Q: This site mixes exposed aromatic rings and a methionine with several lysines. How does a small helical binder cover the greasy parts while accommodating the charges and hydrogen-bonding groups around them? The target is a YdhG-like domain-containing protein from Chitinophagaceae.

Target sequence: MENKTKFTTTDEYMATLPIESVLRAREMREIIRKAVPAATEVISYNMPAFKLDKVLVWFAGYKAHVGFYPGGTAIAVFQDDLTAYKTSKGAIQFPLDKPLPVSLINKIVKYRIKEMATPSAVKKVKSQK

Starting minibinder: SKEEIMRKIFSGMTIAELAELLNLARQFLYEYADENPELGEILGAIIDEIMSVLMEKEEEENQ

A: It presents its second and third helices, mixing hydrophobic and polar side chains. All structures and outcomes here are computed predictions, not assay measurements. Each mutant is compared with the parent, the best design so far.

Q: What does E41Q do? Binder Glu41 forms a salt bridge with target Lys86.

A: It comes out about level in the prediction, so the parent stays. Gln41 only grazes Lys86, while binder Glu59 gains a salt bridge to target Lys54. The original pairing seems dispensable.

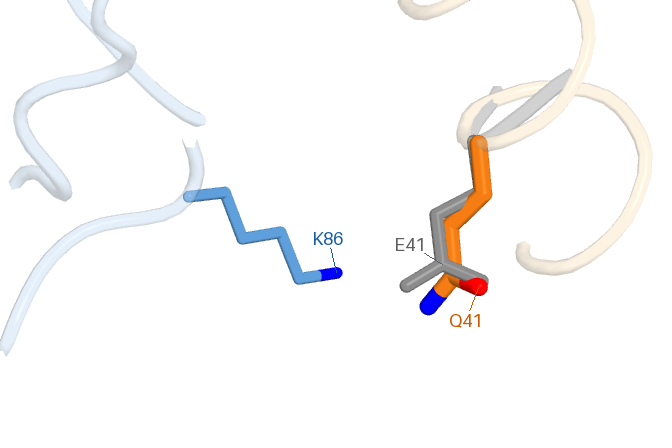
E41Q near target Lys86, with the old side chain gray, the new one orange and target residues blue. Dashes in these pictures mark polar contacts in a single prediction; the text goes by what most predictions agree on, which may be fewer bonds.

Q: And E58F? Binder Glu58 lies against target Tyr45 and hydrogen-bonds to it.

A: This is a far poorer predicted binder. Phe58 rests on target Trp58 instead, and the binder shifts. Phenylalanine cannot make the hydrogen bond, which may help hold the helix in place.

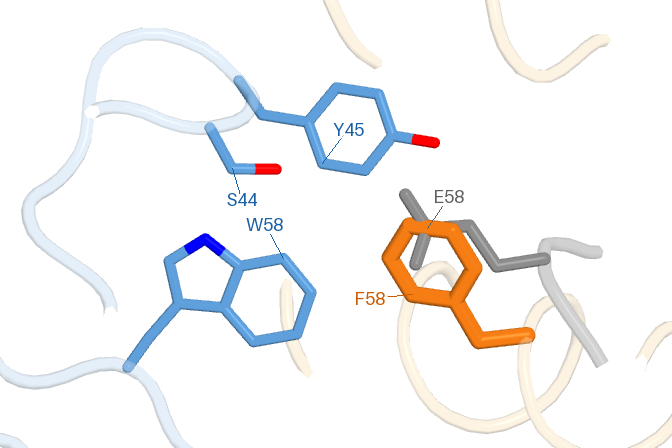
E58F with target Tyr45 and Trp58.

Q: What about E49D+M55K? Binder Glu49 brushes target Ser88, and Met55 sits against target Trp58, Tyr69 and Gly71.

A: It falls far behind in the prediction, with no reliable placement on the target. Putting a charge into an aromatic patch is a plausible cause, though the edits are not separated.

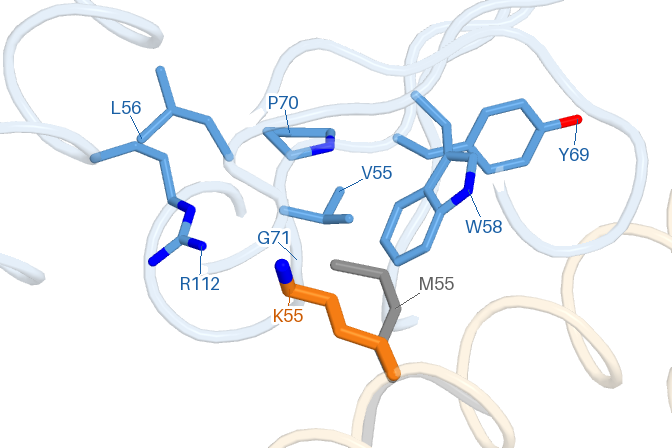
M55K with target Trp58, Tyr69 and Gly71.

Q: Binder Leu54 leans on target Tyr45. How does L54M fare?

A: It is a poorer predicted binder. Met54 still meets Tyr45, so the contacts offer no explanation; a longer side chain may fit less comfortably.

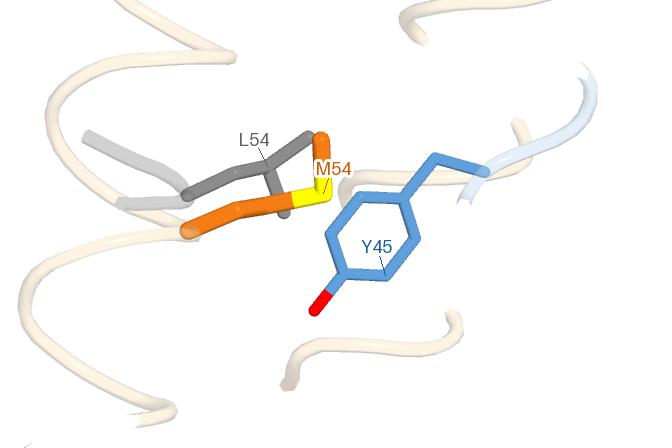
L54M beside target Tyr45.

Q: And E56L, where the binder's glutamate only skims target Lys89?

A: The prediction puts it far behind. Leu56 finds no lasting partner. Losing a negative charge near lysine might matter, but so faint a contact hardly explains so large a drop.

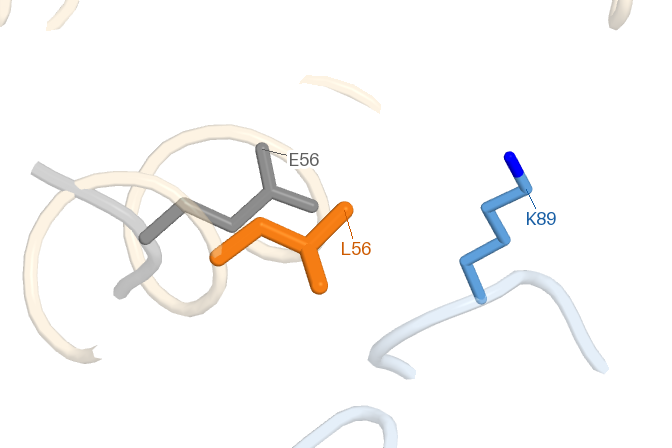
E56L near target Lys89.

Q: In I15L+E59D, binder Ile15 starts against target Tyr45, and Glu59 pairs with target Lys123. What happens?

A: Predicted binding is about unchanged, and the parent stays. Leu15 scarcely reaches Tyr45, while Asp59 pairs with target Arg112. The acid seems able to switch between basic neighbors.

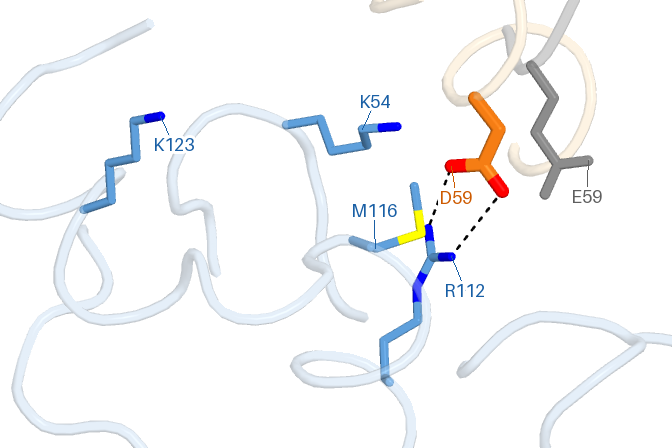
E59D with target Arg112 and Lys123.

Q: What of R26L? Binder Arg26 hydrogen-bonds to the backbone of target Asn46 and lies on target Met47.

A: It comes out behind in the prediction. Leu26 only grazes target Tyr45, Asn46 and Met47, the pose moves, and binder Asn23 loses its hydrogen bond to Asn46. Arginine's reach and donor groups probably suit this exposed backbone.

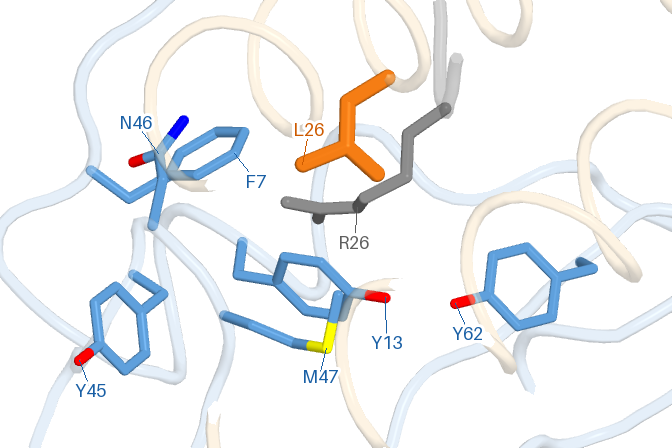
R26L with target Tyr45, Asn46 and Met47.

Q: Binder Ile15 and Leu54 both touch target Tyr45. What does I15V+L54Y give?

A: A much poorer predicted binder, with no dependable pose. A bulky ring at 54 may crowd Tyr45, although the shorter Val15 could also contribute.

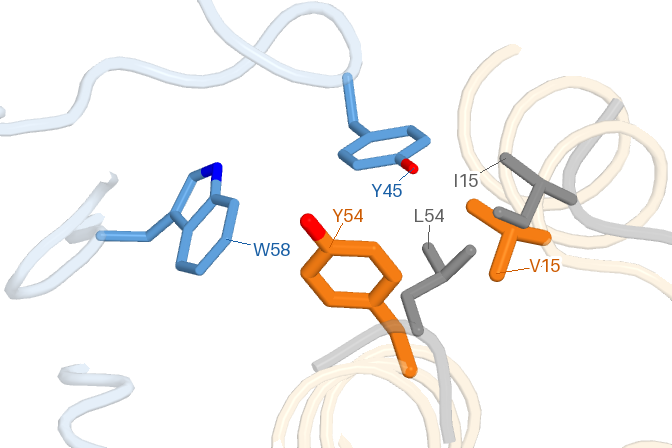
I15V+L54Y with target Tyr45 and Trp58.

Q: And E49M+S52M? Binder Glu49 lightly touches target Ser88, as Ser52 does target Lys89 and Gly90.

A: This mutant comes out behind in the prediction. Met49 has no stable contact, and Met52 lies along Lys89. This polar loop may prefer polar partners, but either edit could be responsible.

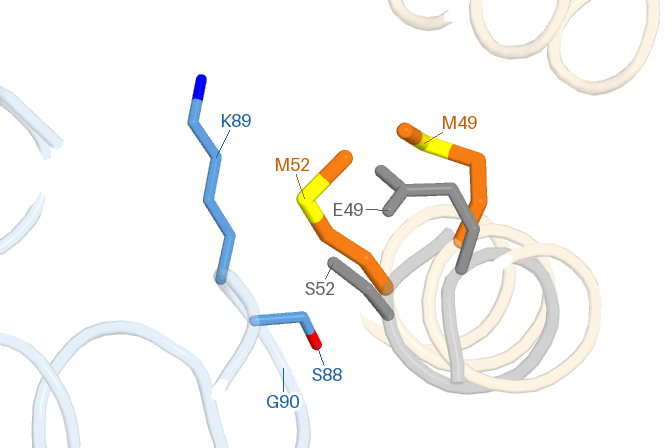
E49M+S52M with target Ser88, Lys89 and Gly90.

Q: How about R26N+E56A? Binder Arg26 engages target Asn46 and Met47, while Glu56 skims target Lys89.

A: It is a poorer predicted binder. Asn26 just brushes target Met47 and Tyr62, and Ala56 touches nothing consistently. Asparagine may be too short for the backbone bond, though the lost acid could matter too.

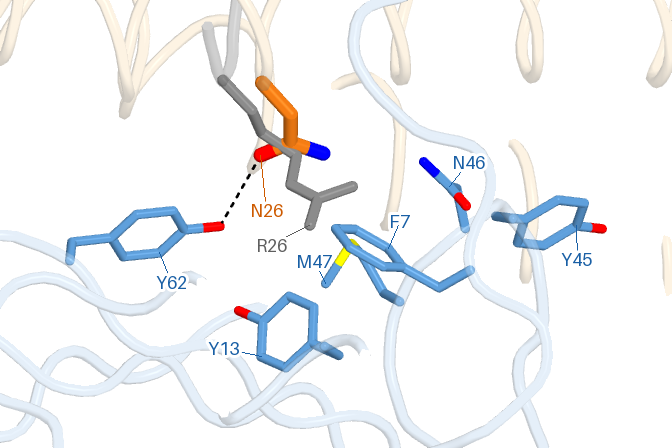
R26N with target Asn46, Met47 and Tyr62.

Q: Binder Met51 nestles among target Met47, Trp58 and Tyr69, and Glu56 grazes target Lys89. What does M51V+E56W do?

A: It lands far behind in the prediction, without a trustworthy pose. Valine probably underfills that hydrophobic patch, but replacing Glu56 is costly by itself in E56L, so the cause is uncertain.

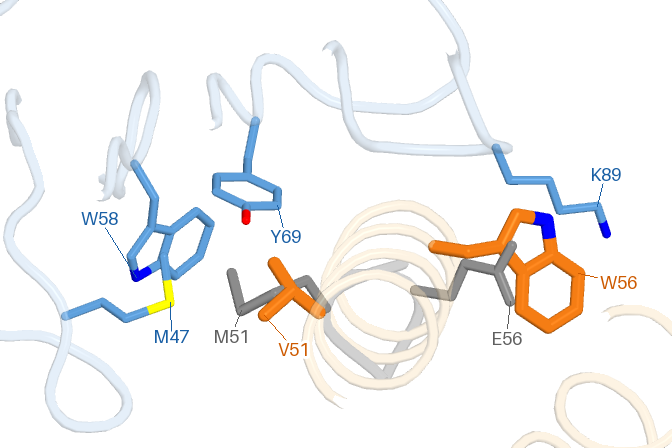
M51V+E56W with target Met47, Trp58, Tyr69 and Lys89.

Q: And A33K? Binder Ala33 sits against target Lys63.

A: The mutant is a poorer predicted binder. Lys33 hardly meets Lys63, and the binder shifts, probably because of added bulk and like charges.

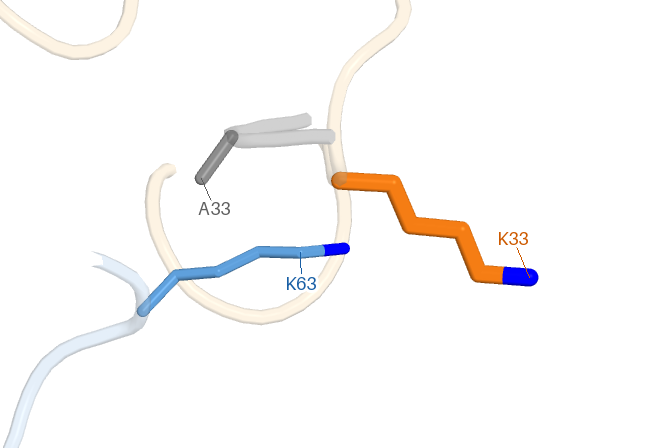
A33K near target Lys63, with the old binder laid onto the new pose.

Q: What about L29Y? Binder Leu29 rests on target Tyr62.

A: It comes out ahead in the prediction and becomes the parent. Tyr29 covers target Tyr62 and Lys63 and hydrogen-bonds to the Lys63 backbone. Binder Arg26 and Ser52 also gain backbone bonds, to target Tyr45 and Gly90 respectively. Tyrosine likely suits this loop by combining a broad ring with a polar tip.

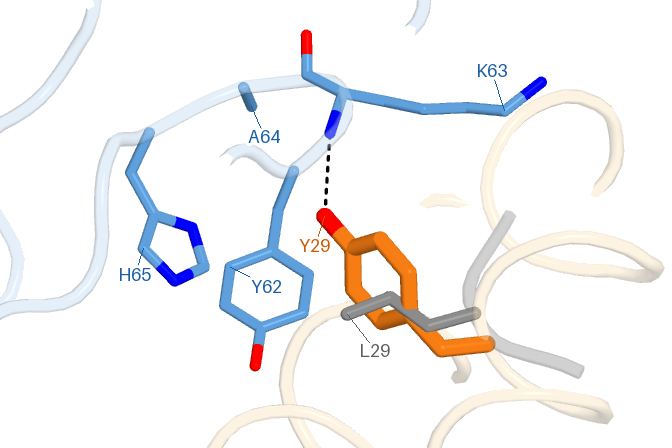
L29Y with target Tyr62 and Lys63.

Q: And Q27D+L54A? Binder Gln27 brushes target Asn3, and Leu54 leans on target Tyr45.

A: This is a better predicted binder, and both edits carry forward. Asp27 grazes target Lys4. Ala54 keeps touching Tyr45, which binder Met51 now reaches too, while Arg26 lets go of target Asn46 and Met47. A small residue at 54 may let the helix settle closer, though neither edit is tested alone.

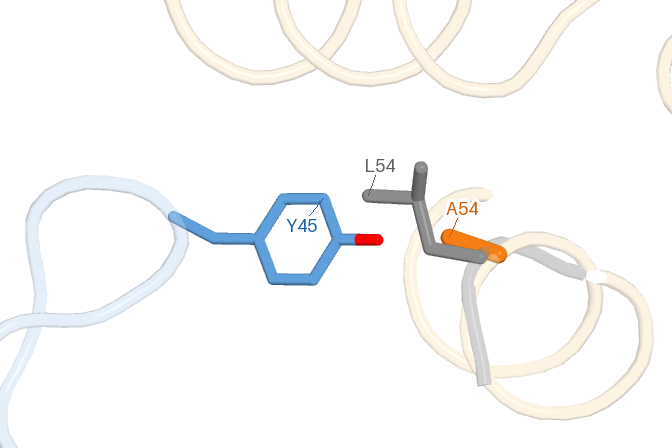
L54A beside target Tyr45.

Q: What happens with Y29L+Y30R? Binder Tyr29 holds target Tyr62 and Lys63, while Tyr30 contacts target Pro18 and Tyr62 and hydrogen-bonds to the Gly61 backbone.

A: It drops far behind in the prediction. Leu29 retains only Tyr62, Arg30 has no steady partner, and the pose changes. Losing both rings and their backbone bonds probably loosens the second helix, though the share due to Y30R is unclear.

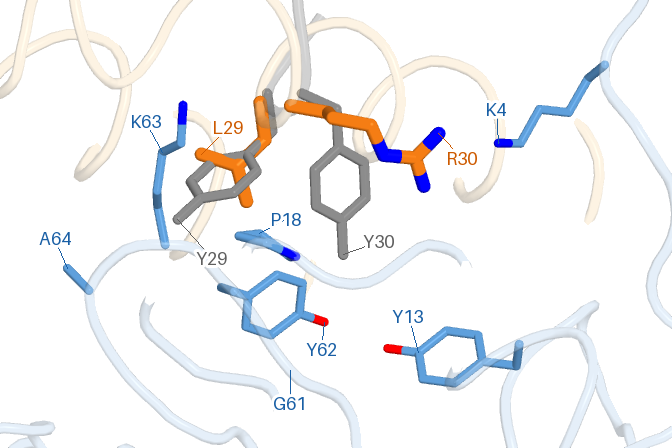
Y29L+Y30R with target Pro18, Gly61, Tyr62 and Lys63.

Q: Binder Pro37 makes no lasting target contact. What does P37K do?

A: It roughly ties with the parent in the prediction and is not kept. Lys37 also stays clear of the target, which probably explains the tolerance.

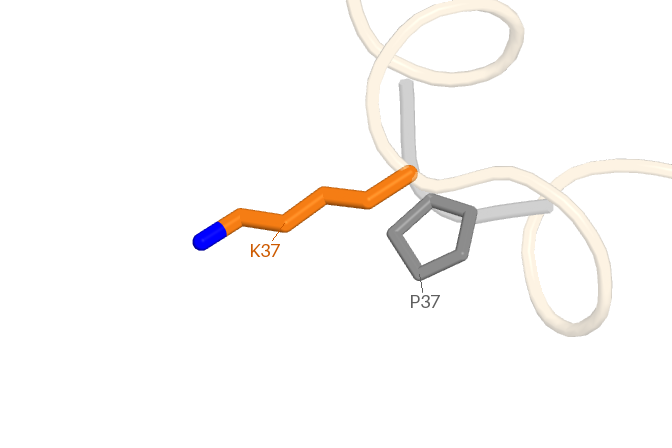
P37K, with no target residue close enough to draw.

Q: And N23V? In this parent, binder Asn23 only grazes target Asn46.

A: The prediction is about even, so the parent stays. Val23 rests on target Lys6 and Asn46, and binder Glu20 pairs with Lys6, but Arg26 loses its bond to target Tyr45. Gains and losses may cancel.

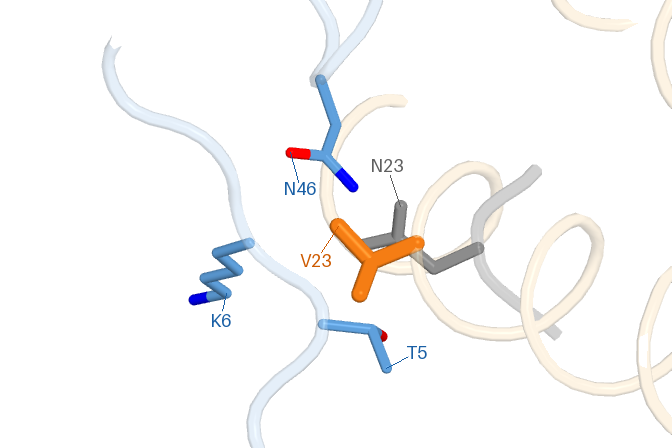
N23V with target Lys6 and Asn46.

Q: How does Y29F+E31M fare? Binder Tyr29 lies on target Tyr62 and Lys63 and bonds to the latter's backbone; Glu31 has no regular partner.

A: It is a poorer predicted binder. Phe29 contacts target Pro18, Tyr62 and Lys63 but cannot make the hydrogen bond, and Met31 stays unengaged. The pose shifts, and binder Tyr30 loses target Pro18 and Gly61. The missing hydroxyl is the likely cause, although E31M may contribute.

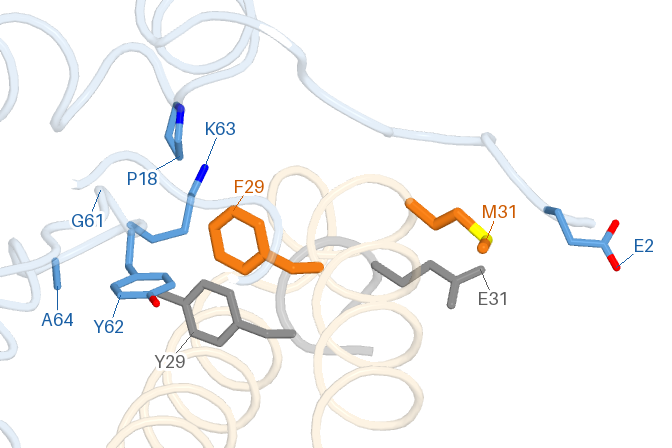
Y29F+E31M with target Pro18, Gly61, Tyr62 and Lys63.

Q: Which design is best overall?

A: The one carrying Q27D+L29Y+L54A, a far better predicted binder than the start, with a confidently modelled interface.

Final sequence: SKEEIMRKIFSGMTIAELAELLNLARDFYYEYADENPELGEILGAIIDEIMSVAMEKEEEENQ

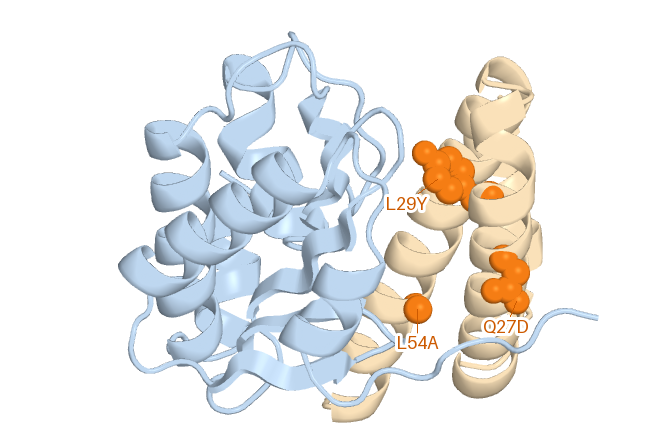
The final complex, with the target pale blue, the binder pale orange and side chains that differ from the start as orange spheres.

Q: What does this target want from a binder?

A: The predictions favor hydrophobic contact backed by well-placed hydrogen bonds. Binder tyrosines at 29 and 30 cover the target's Gly61 to Lys63 stretch and bond to its backbone, with small Ala33 and acidic Asp34 beside target Lys63. Methionines at 51 and 55 lie on target Trp58 and Tyr69, while Asp48, never varied, bonds to target Tyr69 and Gln93. Around target Tyr45, the favored binder residues are a long donor at 26, glutamate at 58 and probably a small side chain at 54.

The predictions disfavor shortening binder Arg26, placing lysine at 33, lengthening residue 54, and making Glu56 or Glu58 hydrophobic. Paired edits also caution against shrinking Met51, charging position 55 or removing the hydroxyl at 29. Binder positions 23, 37, 41 and 59 appear more forgiving.